Mutating a minibinder against a DUF4174 domain-containing protein

The target was a DUF4174 domain-containing protein from Cyclobacteriaceae, and the sequence used may represent a single domain of it.

Target sequence: MPYFMLIFVLFAFWPKEKPKTLEDFRWKNRLLLYFGQEIEKGWNIEDNLAEEINERKLVYLVFTDSLISNQELDFSKEYIISLQKKYAMGAKGPCWVLIGLDGGVKMRKEDVLGWDLVFKTIDAMPMRQSEIRRRGKL

The starting design was a 68-residue minibinder with three helices.

Starting sequence: SLSKEKEFLKVVREDMKDYIEDYKEENGELDEKAAKRIKRFFRDEFGGSPDLKKYKKALDKIFDEVVN

The predicted pose of the binder on its target:
């Protein structure tokens, strides 16, 4: 009994690993990467917007002088720099990138964030439409 | 990981099966034009992937299995 109870207790307290790379999101989440010098008003995420983001399994990463996300992350500084090089590609103004469940880039804009366009793009994806169909109309 | 990829493709298979069954119930037979449209629809999930050729091949195989 004590051996079995000890194993069960240790398993119950095992912390979830925080994502260390974007690959940890593949097949689970869509990603929105935003690169800018300052946080814009589009990032004032109220409850109804948060619900629409979560419904689409969307994780956002906001790269300014810091990194903000709706997920707790364990990204190294070197990895963060590599993401900026790969996806911002030296853009001088705001830039955002939408990445699908497969890890592929679905859209890239050197522009201010547009939530309507982000959601419209996600909602055209086959697996998003299947998610909606399986949950029925509401 | 390969486990997550396999589980994702299993979901794609079930969704494609349901999509095709619903199409047949509403429209009768699945003609060649509809088959091409359905294949393109599911392939669009993998647009931009460096492994697109692999997923295109996998989806074609899944489609053939589901239609039979």

The site on the target spanned a helix and loop from E23 to K28, a loop and strand from L101 to K106, and a largely helical stretch from A124 to R134. All structures and binding changes described here were computed predictions, not experimental observations. Each variant was built on the current lead, initially the starting design, and compared with it. Mutations always refer to the binder.

1. F46->L replaced an aromatic ring in helix 2 that rested against target W27 and D102. The interface after this mutation was predicted to be far less stable. L46 only grazed target W27, D102 and K106, and binder K4 and E5 also lost their packing with W27, despite some new contacts elsewhere. The smaller leucine probably could not fill the space beside the tryptophan.

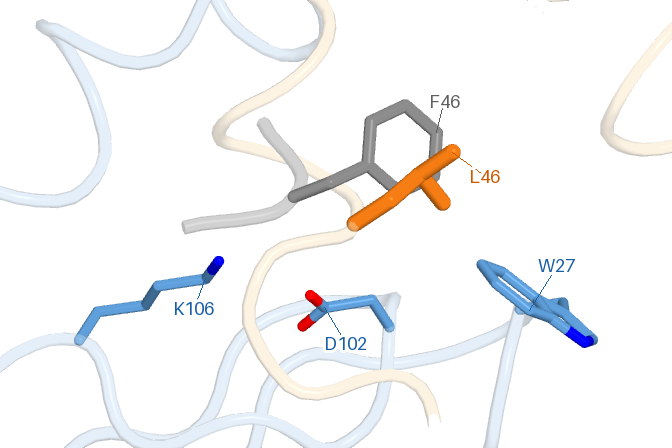
F46->L near target W27, D102 and K106, with the old side chain in gray, the new one in orange and target residues in blue. Only one of the repeated predictions is pictured each time, with dashes for its possible hydrogen bonds; the discussion ignores those that don't recur across predictions.

2. F41->K changed a helix 2 residue that lay against target P126 and Q129. Once it was introduced, the predicted interaction weakened greatly, and the binder could not be placed reliably. Aromatic rings stack well on proline, and a flexible, charged lysine was probably a poor substitute.

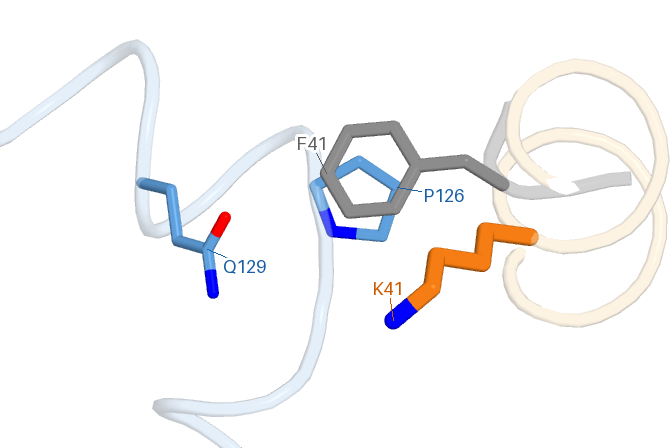
F41->K beside target P126 and Q129.

3. K4->R, E5->K, D15->E and E45->L were combined. In helix 1, K4 touched target D24, W27 and K28, E5 touched W27, and D15 engaged S130 and R134. In helix 2, E45 contacted target K106, P126 and M127. With these mutations, the modelled complex seemed far more loosely bound. No dependable pose emerged, and the loss could not be traced to any one change.

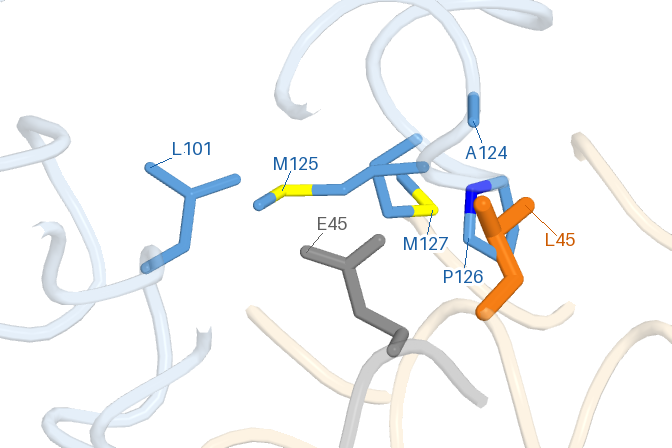
E45->L, overlaid on the earlier design's pose, with target L101 and A124 to M127.

4. K4->R was tested alone. The lysine had hydrogen-bonded to the backbone of target D24 and lain against W27 and K28, close to the latter's positive charge. The interface was predicted to be more stable, and this variant became the current lead. R4 kept the W27 packing and bonded to the backbones of both D24 and R26. Its guanidinium group, with several hydrogen-bond donors, likely bridged backbone carbonyls better than lysine could.

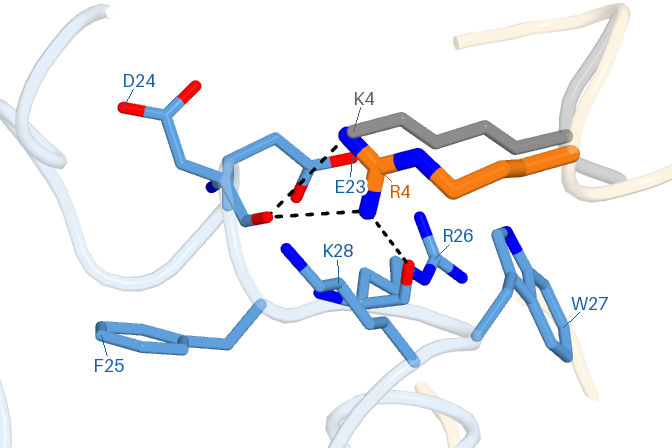
K4->R beside target residues E23 to K28.

5. E45->Q removed the charge from a residue that lay along target M125, P126 and M127 and hydrogen-bonded to the M127 backbone, while its own backbone bonded to K106. The computed interaction weakened sharply, leaving no trustworthy pose. Glutamine is nearly the same size, so the carboxylate itself probably mattered, perhaps as a stronger acceptor for the target's backbone NH.

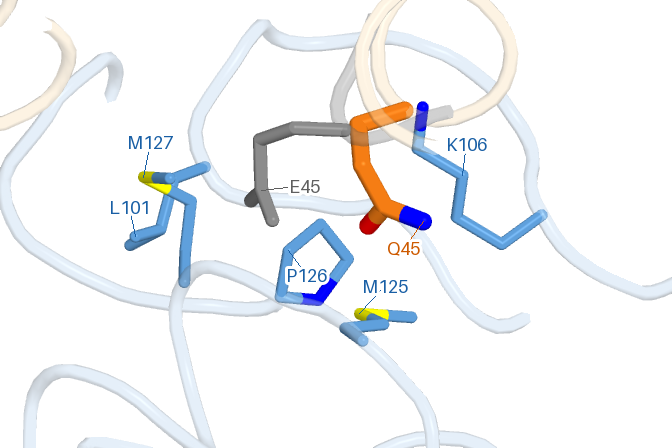
E45->Q among target L101, K106, M125, P126 and M127.

6. S49->G removed a side chain in the loop after helix 2 that only brushed target R26, D102 and G104. The modelled complex seemed about as tightly bound, and the current lead was kept. G49 still skimmed D102 and G104, suggesting that the serine had contributed little.

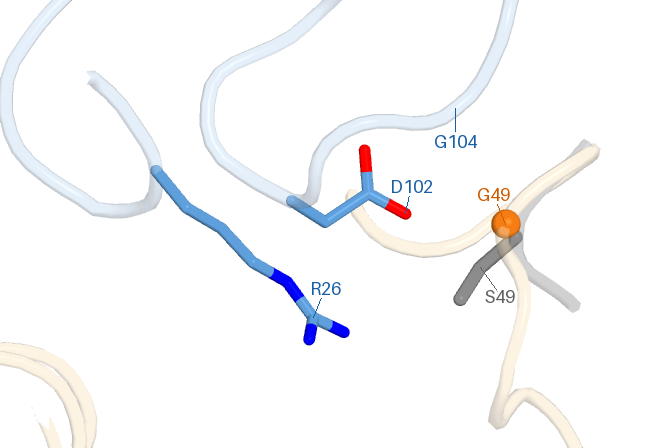
S49->G near target R26, D102 and G104.

7. D15->L replaced a helix 1 aspartate that hydrogen-bonded to target S130 and formed a salt bridge with R134. The predicted interface was far less stable, with no reliable placement of the binder. Leucine could make neither interaction and presumably suited this polar, positive patch poorly.

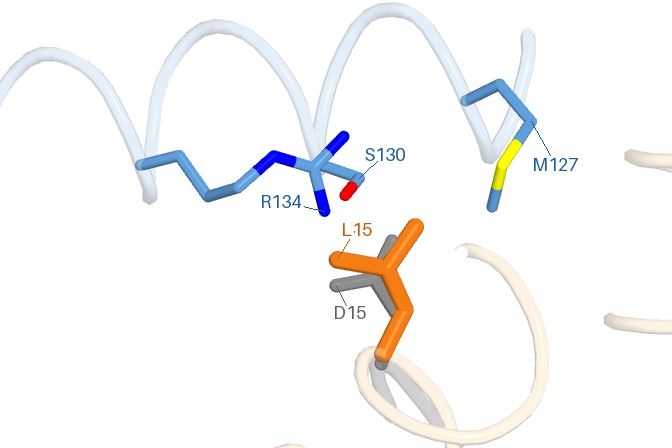
D15->L, overlaid on the earlier design's pose, with target M127, S130 and R134.

8. F42->V, F46->Y, G48->W and Y55->I were made together. F42 in helix 2 grazed target P126, and loop residue G48 grazed G104 and V105. F46 rested on target W27 and D102, and Y55 in helix 3 also met W27. The predicted interaction weakened greatly, and the pose became uncertain. Altered packing around W27 or crowding by the new tryptophan could have contributed, but these were not separated.

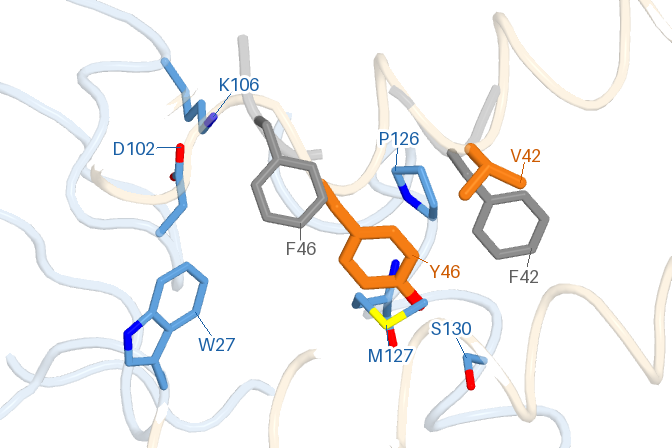
F46->Y and F42->V, overlaid on the earlier design's pose, with target W27, D102, K106, P126, M127 and S130.

9. D18->V replaced a helix 1 residue that formed a salt bridge with target K137 in the current lead. The modelled complex seemed more loosely bound. V18 made no lasting target contact, and target D102 shifted its packing from binder F46 to S49. Losing a peripheral charge pair may explain why the cost was clear but not severe.

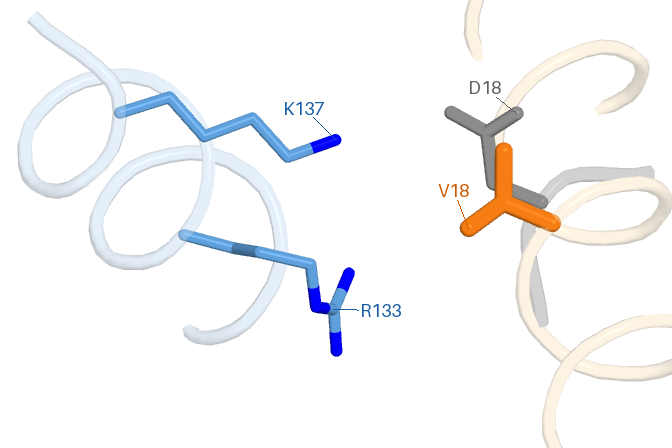
D18->V near target R133 and K137.

10. E5->N, F8->R, E45->D and D51->S were combined. E5 touched target W27, while F8 in helix 1 nestled among W27, L101 and M127. E45 engaged target K106 and M125 to M127, and loop residue D51 paired with R26. The interface was predicted to be far less stable, and no credible pose remained. Placing a charge in a hydrophobic patch and shortening the glutamate were both plausible causes, neither tested alone.

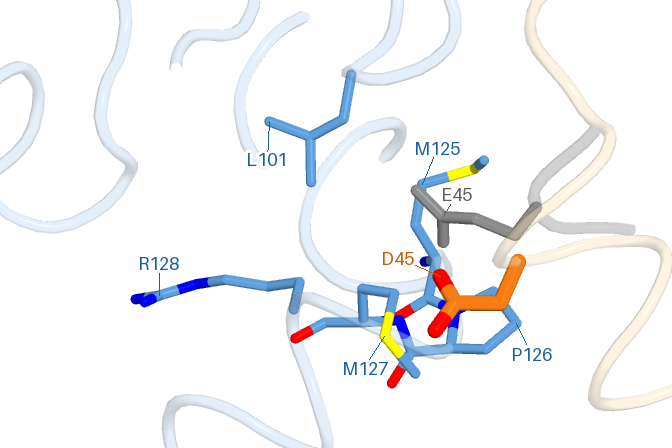
E45->D, overlaid on the earlier design's pose, with target L101 and M125 to R128.

11. E45->Y substituted an aromatic ring for the glutamate bonded to the target's M127 backbone. Once it was introduced, the computed interaction weakened severely, and the binder had no settled position. As with glutamine, the carboxylate was gone, and the added bulk may also have fitted poorly.

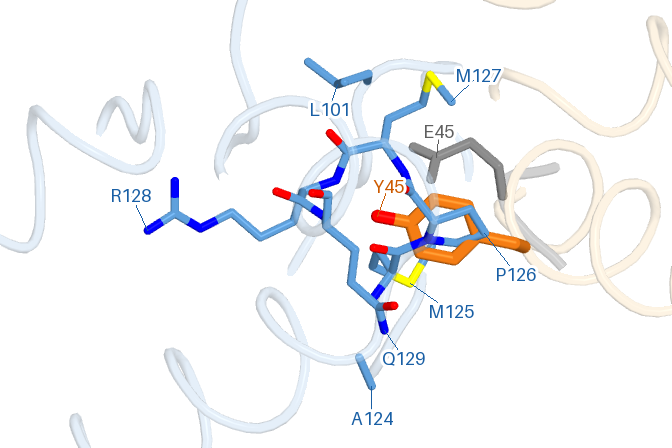
E45->Y, overlaid on the earlier design's pose, with target L101 and A124 to Q129.

12. R4->N, D22->R, E45->D and F46->L were made together. R4 contacted target D24, R26 and W27, and D22 in helix 1 paired with R133. E45 engaged target K106 and M125 to M127, and F46 met W27 and D102. The modelled complex seemed far more loosely bound and lacked a reliable pose. F46->L had already been costly alone, and R22 may have repelled target R133, but each mutation's share was unknown.

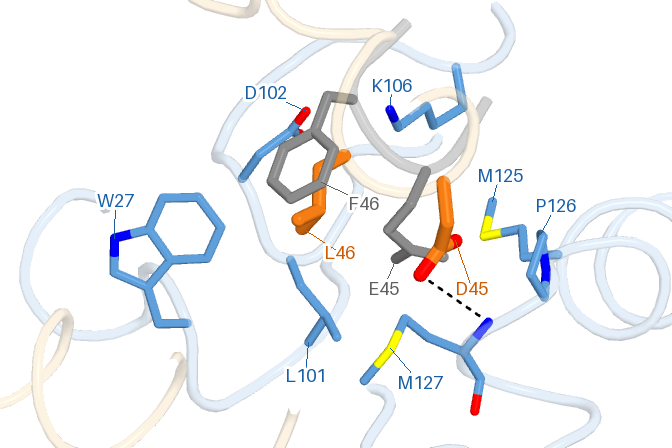
E45->D and F46->L near target W27, L101, D102, K106 and M125 to M127.

13. F8->M replaced the ring that sat among target W27, L101 and M127. The predicted interface was far less stable. M8 still reached W27 and M127 but not L101. A few contacts formed elsewhere, while binder E5, F41 and E45 lost those with target W27, Q129 and K106, respectively. In this background, the slimmer side chain may have let the binder settle less favorably.

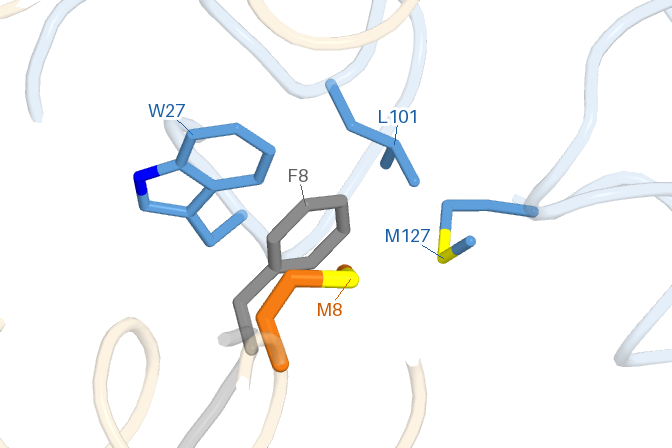
F8->M among target W27, L101 and M127.

14. R4->S, E5->V, D15->N and F42->L were combined. R4 bonded to the target backbone at D24 and R26 and, like E5, touched W27. D15 engaged target S130 and R134, and F42 grazed P126. The predicted interaction weakened greatly, with no convincing pose. Losing the arginine's reach and the aspartate's charge could both have mattered.

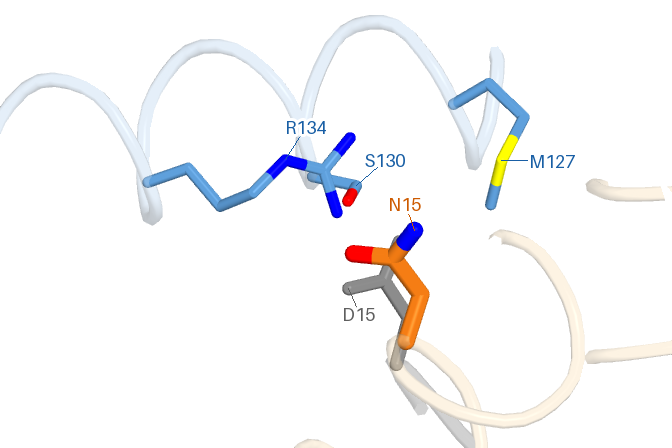
D15->N, overlaid on the earlier design's pose, with target M127, S130 and R134.

15. F41->V put a small hydrophobic residue in place of the ring against target P126 and Q129. The modelled complex seemed far more loosely bound. V41 scarcely reached P126 and no longer met Q129. Together with the lysine variant, this suggested that the position needed a broad, flat surface as well as hydrophobicity.

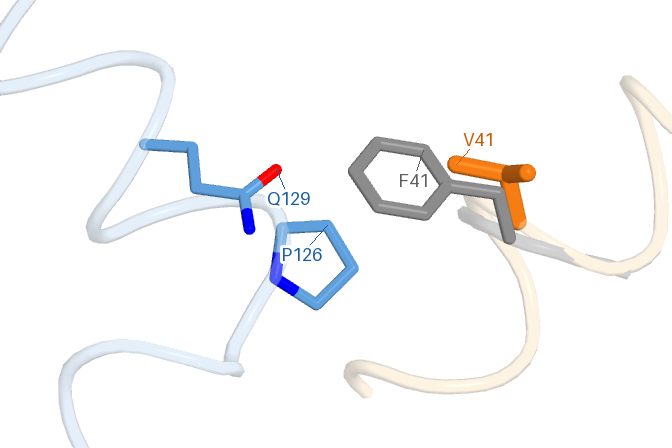
F41->V beside target P126 and Q129.

16. F8->M, D18->V, D44->F and S49->G were made together. F8 sat among target W27, L101 and M127, and D18 paired with K137. D44 in helix 2 only brushed target K106 and M125, and S49 brushed R26, D102 and G104. The interface was predicted to be more stable, and this variant became the current lead with all four mutations. F44 lay against target A124, M125 and P126, M8 kept W27 and M127, V18 made no lasting contact, and G49 stayed marginal. Binder R4, V11 and E45 gained packing with target K28, R134 and W27, while V12 lost M127 and F46 lost D102. Individually, F8->M and D18->V had been unfavorable and S49->G neutral. The new nonpolar contact at F44 might have offset those costs, but D44->F was never tested alone, so the gain belonged to the combination.

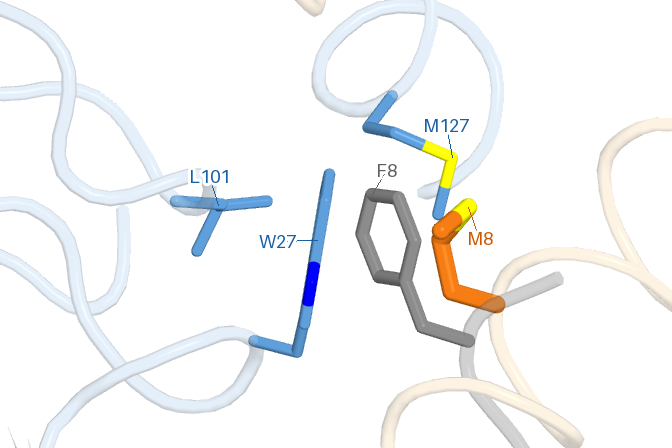
F8->M, one of this variant's mutations, with target W27, L101 and M127.

17. F46->L was repeated on the current lead, where the ring rested on target W27. The predicted interaction weakened greatly, and the binder could not be positioned reliably. A large loss in both backgrounds suggested that leucine could not replace the ring's packing against the tryptophan.

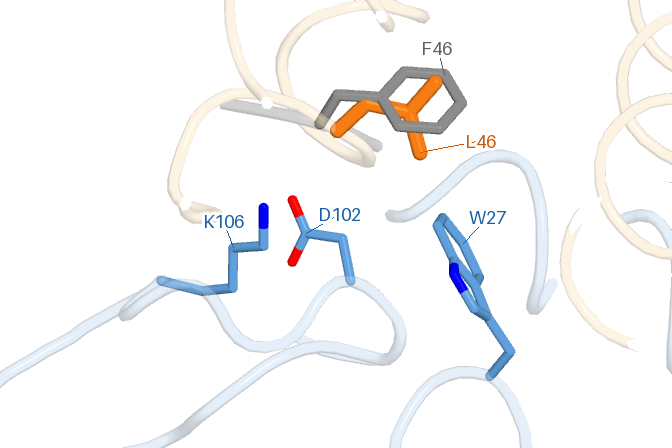
F46->L near target W27, D102 and K106.

The best design overall was variant 16, carrying K4->R, F8->M, D18->V, D44->F and S49->G. It was predicted to bind far better than the starting design, and its interface was modelled with confidence.

Final sequence: SLSREKEMLKVVREDMKVYIEDYKEENGELDEKAAKRIKRFFRFEFGGGPDLKKYKKALDKIFDEVVN

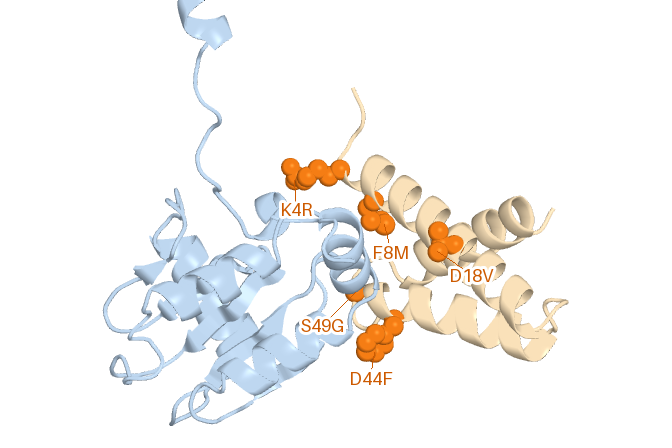
The final complex, with the target in pale blue, the binder in pale orange and side chains that differ from the start as orange spheres.

Overall, the predictions favored a binder that enclosed target W27 and covered the stretch from A124 to M127. Binder F46 against W27 and F41 against P126 and Q129 appeared to need their aromatic rings. Position 8 suited a large nonpolar residue, although methionine was tolerated only alongside other mutations. That combination included F44 over target A124 to P126.

Among polar positions, the predictions favored glutamate at binder 45 for the target's M127 backbone, aspartate at 15 facing S130, R133 and R134, and arginine at 4 for the D24 and R26 backbones. Position 49 accepted serine or glycine. They argued against shrinking or charging the key aromatics, replacing E45 even with glutamine, making position 15 hydrophobic, and removing the charge at 18 without gains elsewhere.